# Side-chain swaps in a nanobody against a Providencia winged helix-turn-helix protein

The starting design is a nanobody (VHH) modelled with its CDR3 loop along a strand of the target, a winged helix-turn-helix domain-containing protein from Providencia.

Target sequence: MTDLPTVQNLMDNIDYNEKESMILLSGNVVYNPLKRTLSREKNVVNLSENESCLLKLLLIKTNSKREVMYEIWEKRGTIVTESSYYKLVRQLRQSFKKVDSMKI

Starting nanobody: QVQLVESGGGSVQAGGSLRLSCAASGSTSSIKVMAWFRQAPGKGREGVAVISSGTYYMDAVKGRFTISQDNAKNTLYLQMNSLKPEDTAMYYCAAGRNFIVLLSNGGGSSWAYWGQGTQVTVSS

Backbone model:
Amino acid sequence: MTDLPTVQNLMDNIDYNEKESMILLSGNVVYNPLKRTLSREKNVVNLSENESCLLKLLLIKTNSKREVMYEIWEKRGTIVTESSYYKLVRQLRQSFKKVDSMKI
Amino acid sequence: QVQLVESGGGSVQAGGSLRLSCAASGSTSSIKVMAWFRQAPGKGREGVAVISSGTYYMDAVKGRFTISQDNAKNTLYLQMNSLKPEDTAMYYCAAGRNFIVLLSNGGGSSWAYWGQGTQVTVSS
């Protein structure tokens, strides 16, 4: 629980007026939730709105597939299948792979 | 409880070098990540360099500053080369209990332990 409240505090401390809000994820990968970017050194990968929303949810707590589908689509009135969930997870994984696989 | 004590600050001419040290004592096994922050007069505190499984540097110091730790990981270092007047600030050692940390907004509350700071003054 101590680790989870610390992650929750990170999301609570985001200043929505800051262009350079920066969360360090793994020692050298930076997430900017306001710009919806992942960056590593000079490499920048843009995240879709849904990818960024998924990442924020995962940083706050452990989420079931159903909770993710509710927060991202069903809350907004969009009904989707599990294939939409798996596609989104794959897209986010690909975005992380892009930022990690870029060598400078 | 972890205590962090910085040393090595001082005054130097532009182009010079300084090496900051941060001694960590207490329950240091709880530390997952360490960093140097700095705060110039009238400005917000900003993350300078972070070390954990890798290293991170703010753009303004890349190629000039090097963060490192000793083998016991009880001492954090910041080697500062090619110093500029813009590097003048109070430098703080920080330690986090989580690998995911905030670099902006002065680090927020994501850093559990802070030192008292050491002053670095760079004159032109």
């Amino acid at each position: 629980m101590t680790d989870l409240p610390t992650v929750q505090n990170l999301m609570d401390n985001i200043d929505y007026n800051e262009k350079e809000s920066m969360i360090l994820l793994s020692g050298n990968v930076v997430y900017n939730p306001l710009k919806r970017t992942l960056s590593r050194e000079k490499n920048v990968v843009n995240l879709s709105e849904n990818e960024s929303c998924l990442l924020k949810l995962l940083l706050i707590k452990t989420n079931s597939k159903r909770e993710v589908m509710y927060e991202i689509w069903e809350k907004r009135g969009t009904i989707v299948t599990e294939s939409s969930y798996y596609k989104l997870v794959r897209q986010l994984r690909q975005s992380f792979k892009k930022v990690d696989s870029m060598k400078i | 409880q972890v205590q962090l004590v910085e040393s090595g600050g001082g005054s130097v001419q532009a182009g010079g070098s300084l090496r900051l040290s941060c001694a960590a004592s207490g329950s240091t096994s709880s530390i997952k990540v360490m960093a140097w922050f700095r705060q110039a007069p009238g400005k917000g505190r900003e993350g300078v360099a972070v070390i954990s499984s890798g290293t991170y540097y703010m753009d303004a110091v890349k190629g000039r500053f090097t963060i490192s730790q000793d083998n016991a990981k009880n001492t954090l270092y910041l080697q500062m080369n090619s110093l500029k007047p813009e590097d003048t600030a109070m430098y703080y050692c920080a330690a986090g209990r989580n690998f995911i940390v905030l670099l902006s907004n002065g680090g927020g509350s994501s850093w559990a332990y802070w030192g008292q700071g050491t002053q670095v003054t760079v004159s032109s």

Binding has not been measured, and every structure and effect described here comes from structure prediction. Residues are numbered sequentially along each chain, without an antibody numbering scheme.

In CDR3, V101 and L103 form backbone hydrogen bonds with target L24 and M22, respectively, while I100 rests against target L10, L25 and L59. From CDR2, Y56 covers target M22, L24 and V30. Each variant carries nanobody swaps made on the baseline, the best design so far.

## The target strand and the loop before it

With T55→I + Y56→V + L103→Q + S109→K, computed binding goes down sharply. No reliable pose emerges. Nanobody Y56 and L103 both lie on target M22 and L24 in the baseline, so shrinking one and making the other polar may leave this hydrophobic patch poorly covered.

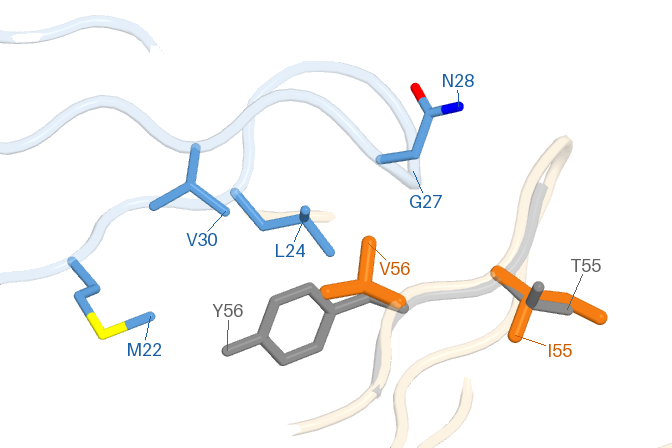
Y56→V and T55→I laid onto the baseline pose near target M22, L24, N28 and V30, with old side chains gray, new ones orange and target residues blue. In every panel, a dashed line is a polar contact in that particular model; some don't hold up in repeat predictions, and the text doesn't count them.

G54→L + I100→F + S104→E is expected to reduce affinity greatly, and the nanobody cannot be placed with confidence. A phenyl ring may fit poorly where I100 meets the target leucines, although the other swaps could equally be responsible.

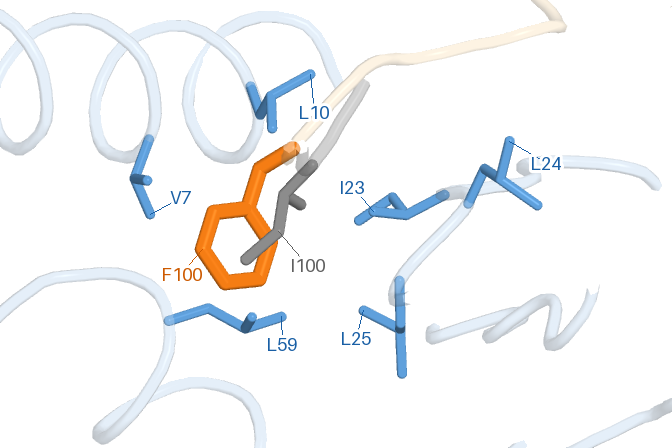
I100→F laid onto the baseline pose, with target L10, L25 and L59.

F99→E + S104→N makes computed binding go up and becomes the baseline. N104 keeps serine's hydrogen bond to the target M22 backbone and adds one to that of E20, plausibly because its amide reaches farther. F99 only grazes the target, so little packing is sacrificed there. Nanobody L103 also gains contact with target V30.

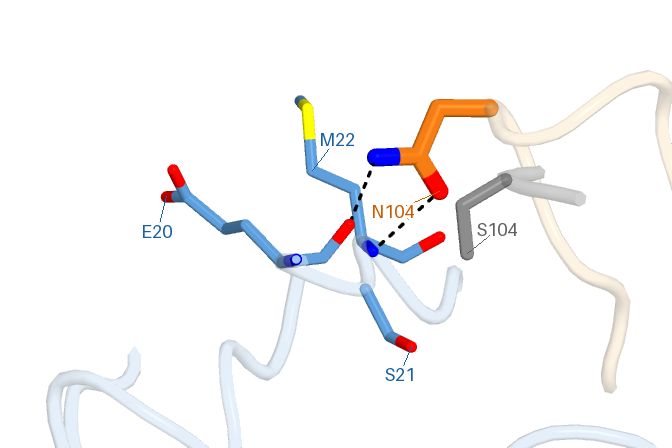
S104→N beside target E20, S21 and M22.

Y56→F + M58→F + L102→P is expected to enhance affinity, and all three swaps are carried forward. In a shifted pose, F56 trades target L24 for M22 while keeping V30, and F58 reaches target M22 from a previously unengaged position. Aromatic rings pack well against methionine, which may outweigh proline's loss of the packing L102 made on target N13 and S21.

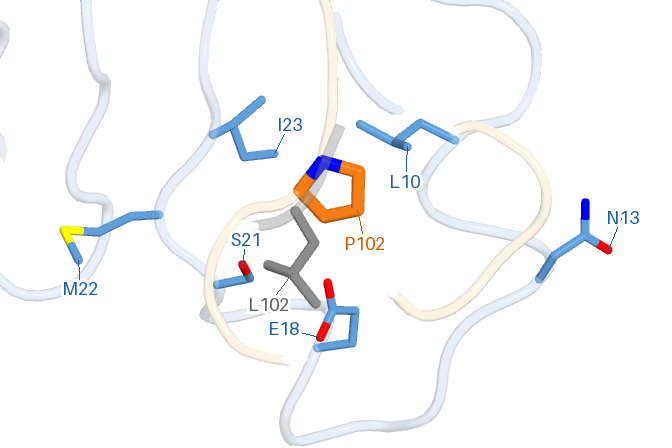
L102→P near target N13, E18, S21 and M22.

For G96→S + P102→Q + N105→T + S110→Q, computed binding goes up, making this variant the baseline. Two marginal positions now engage: Q102 lies against target I14, D15 and S21 and hydrogen-bonds to the D15 backbone, while Q110 meets target L10 and N13 and bonds to the N9 backbone. Glutamine's length and polar tip probably help, though neither swap is isolated. T105 keeps a hydrogen bond to target E18, and S96 makes no lasting contact.

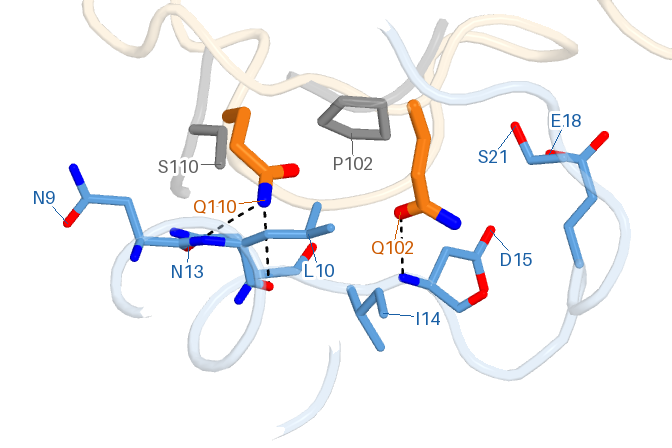
P102→Q and S110→Q with target N9, L10, N13, I14, D15 and S21.

## The hydrophobic centre and its flanks

V33→Y + I100→L + L103→N sends computed binding steeply down, leaving no dependable pose. All three positions make nonpolar contacts in the baseline: V33 with target L24, I100 with target L10 and L25, and L103 with target M22, I23, L24 and V30. Changing their size, branching and polarity together probably spoils that fit.

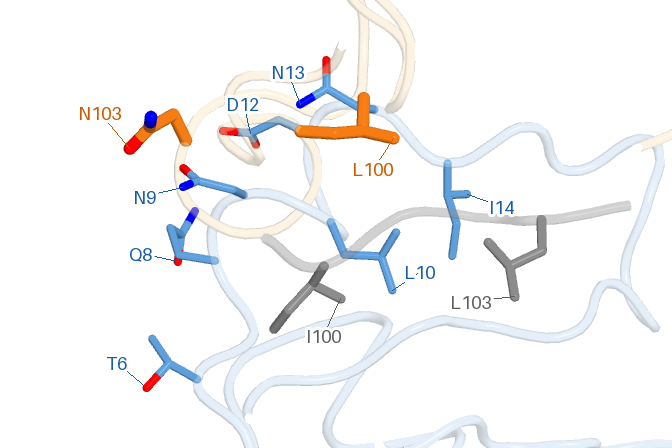
I100→L and L103→N laid onto the baseline pose, with target N9, L10, N13 and I14.

G54→F + D59→S + G108→V + S109→N is expected to reduce affinity substantially. The resulting complex is too uncertain to interpret. Baseline S109 hydrogen-bonds to target N13 through both backbone and side chain, an arrangement that larger residues at 108 and 109 might disturb.

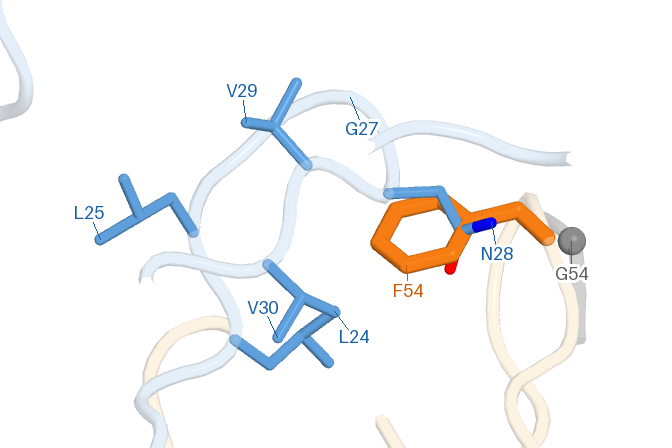
G54→F laid onto the baseline pose near target G27, N28 and V30.

After Q102→Y + L103→S + N104→I, computed binding falls far below the baseline. The pose shifts, and Y102 leaves the target's I14–D15 loop for I23 and L59. S103 hydrogen-bonds to target S21 but loses leucine's packing, while I104 takes over the backbone pairing with target M22. CDR3 appears to slip along the strand, and T105 loses target E18.

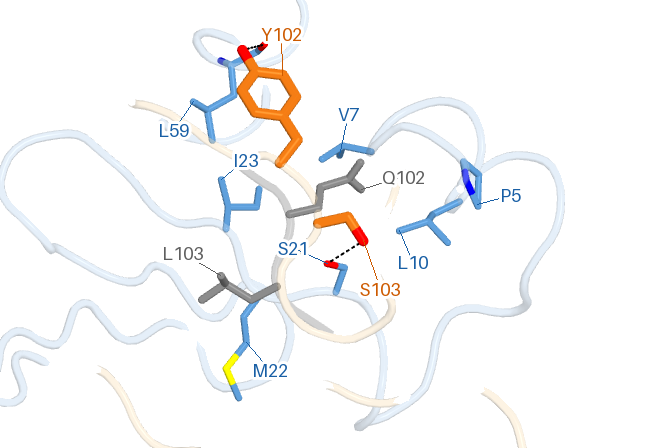
Q102→Y and L103→S near target S21, M22, I23 and L59, with the baseline nanobody laid onto the new pose.

S52→V + G54→S + G108→H + S109→R brings a large drop in computed binding, with no trustworthy placement. The swaps remove the serine hydroxyls that bond to target N28 and N13. Replacing two glycines may also restrict the shapes the loops can adopt.

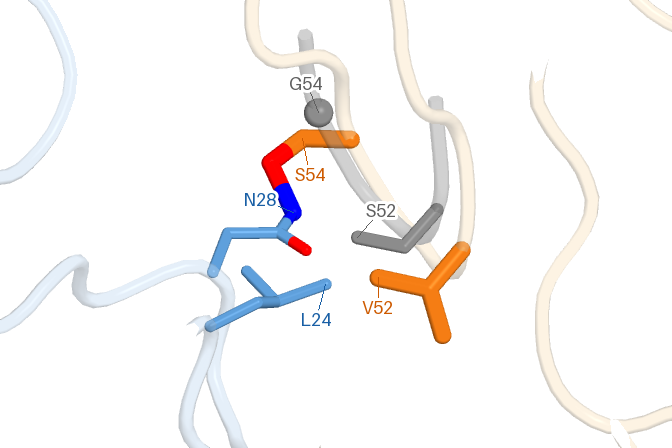
G54→S and S52→V with target L24 and N28.

With F58→R + L103→G, computed binding goes down. In an altered pose, G103 still pairs with the target M22 backbone but has no side chain to cover the surrounding patch, and R58 loses phenylalanine's contact with that methionine. Backbone pairing alone seems unable to make up for the missing nonpolar surface.

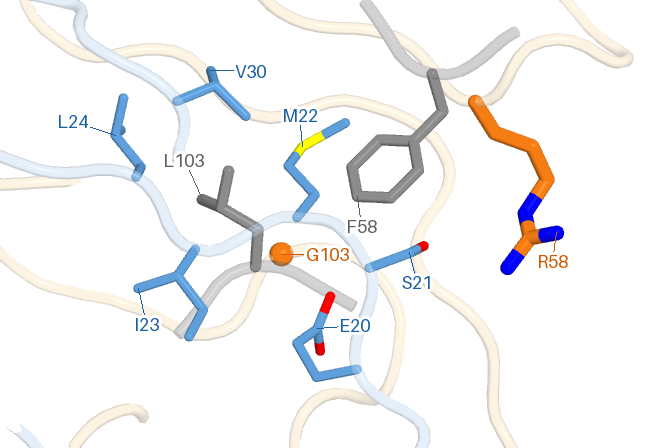
L103→G and F58→R with target M22, I23, L24 and V30.

V101→M + N104→Q is expected to reduce affinity markedly. M101 retains the backbone bond to target L24 but loses valine's packing there. Q104, one methylene longer than asparagine, contacts target E20 and S21 and gives up the bond to the M22 backbone. Both swaps preserve general chemical character, suggesting that length and shape matter along this strand.

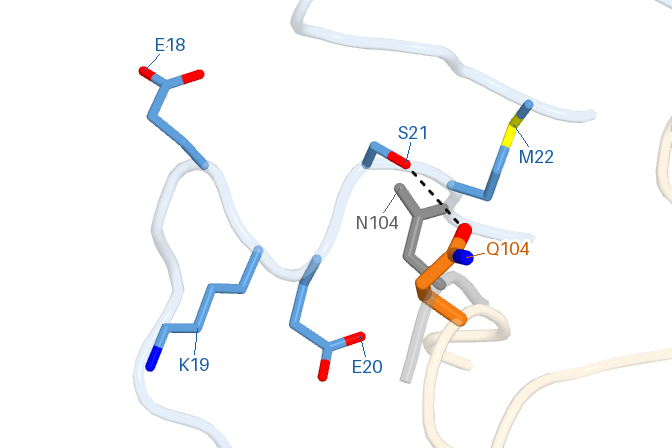
N104→Q beside target E20, S21 and M22.

## The rim around target N13 and N28, and the adjoining strands

For S52→I + Q110→N, computed binding goes down sharply. I52 touches target L24 and N28 but cannot reproduce serine's hydrogen bond to N28. N110 only brushes target L10 and N13 and loses the bond to the N9 backbone, apparently because its amide falls short.

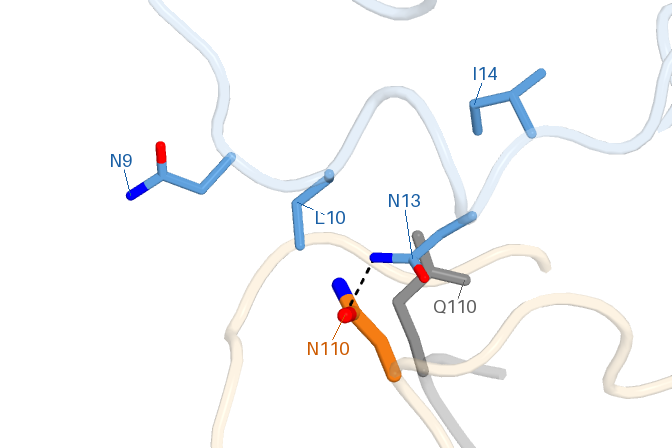
Q110→N with target N9, L10 and N13.

S52→Y + F56→Y + L103→I is expected to reduce affinity greatly and yields no convincing pose. Tyrosine at 56 is accommodated in earlier designs, so suspicion falls more on the bulky ring replacing S52 beside target N28, or on the altered branching at 103.

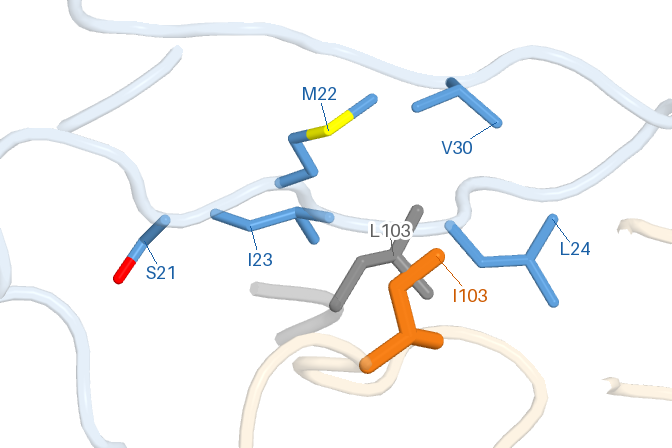
L103→I with target M22, I23, L24 and V30.

Under V50→I + L103→I + G108→D + Q110→H, computed binding goes down. I103 preserves much of leucine's role but loses target I23 and the backbone bond to S21. Neither D108 nor H110 holds a steady contact, so glutamine's grip on the target helix is gone, and nanobody Q102 also loses its bond to target D15. Position 50 remains peripheral.

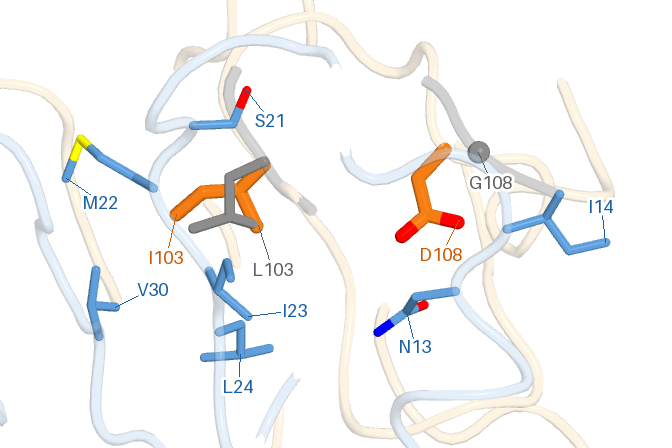
L103→I and G108→D with target N13, S21, M22 and I23.

F56→G + E99→G drives computed binding far down, and the pose becomes uncertain. The swaps delete both the ring covering target M22 and V30 and the carboxylate that, in this baseline, hydrogen-bonds to target S26. Added loop flexibility may compound those losses.

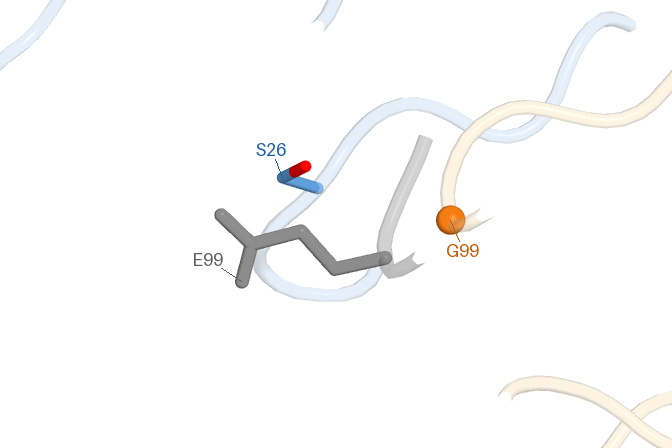
E99→G beside target S26.

G54→D + T55→L + N98→D is expected to reduce affinity by a wide margin. D54 gains packing on target N28, L55 loses a glancing contact with it, and D98 no longer rests on target N9. These modest contact changes do not readily explain so large an effect.

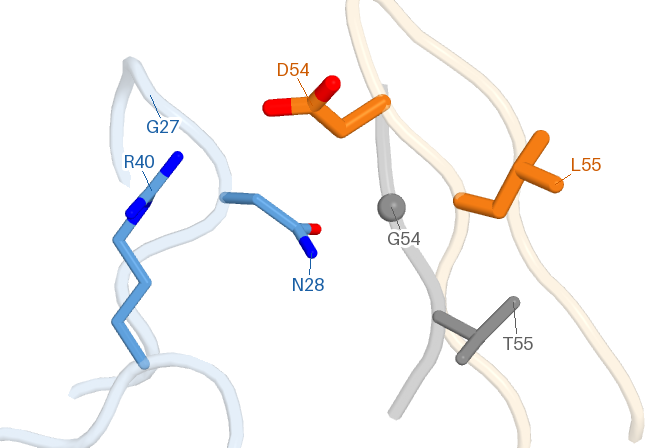
G54→D and T55→L near target G27, N28 and R40.

With V50→T + S52→G + G108→T, computed binding goes down. G52 lacks the hydroxyl that bonds to target N28, while T50 stays marginal. T108 gains contact with target D15, but neighbouring S109 loses its backbone pairing with target N13, perhaps because that pairing benefits from glycine's flexibility at 108.

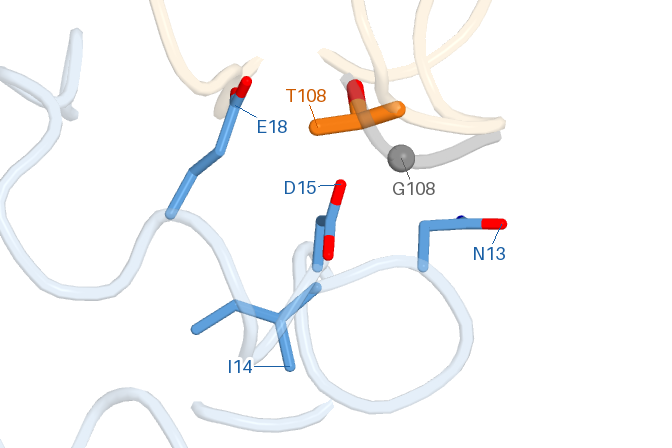
G108→T near target N13, I14 and D15.

## The whole interface

The best design overall combines Y56→F + M58→F + G96→S + F99→E + L102→Q + S104→N + N105→T + S110→Q. Its computed binding is far above that of the start, and its interface is predicted with moderate confidence.

Final nanobody: QVQLVESGGGSVQAGGSLRLSCAASGSTSSIKVMAWFRQAPGKGREGVAVISSGTFYFDAVKGRFTISQDNAKNTLYLQMNSLKPEDTAMYYCAASRNEIVQLNTGGGSQWAYWGQGTQVTVSS

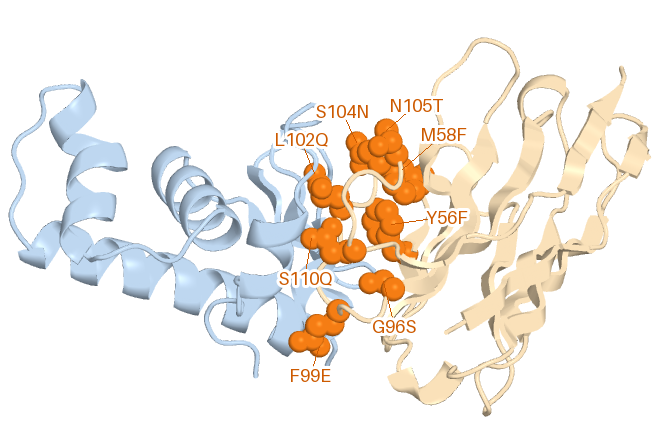
The final complex, with the target pale blue, the nanobody pale orange and side chains that differ from the start as orange spheres.

The predictions favor a CDR3 that pairs its backbone with target M22 and L24 and covers the nearby hydrophobic surface with aliphatic I100, V101 and L103. Nanobody V33 adds packing on target L24, and aromatic F56 and F58 close around target M22.

Around this centre, they favor polar side chains of suitable reach: glutamine at 102 and 110 for the target D15 and N9 backbones, asparagine at 104 for the target M22 backbone, and serine at 52 and 109 for target N28 and N13. Nanobody E99 and T105 add hydrogen bonds to target S26 and E18.

The predictions disfavor variants that shrink, rebranch or add polarity to L103, remove the ring at 56, reshape I100 or V101, or replace the small S52, G54, G108 and S109. Because every variant combines swaps, these preferences for individual positions remain inferences.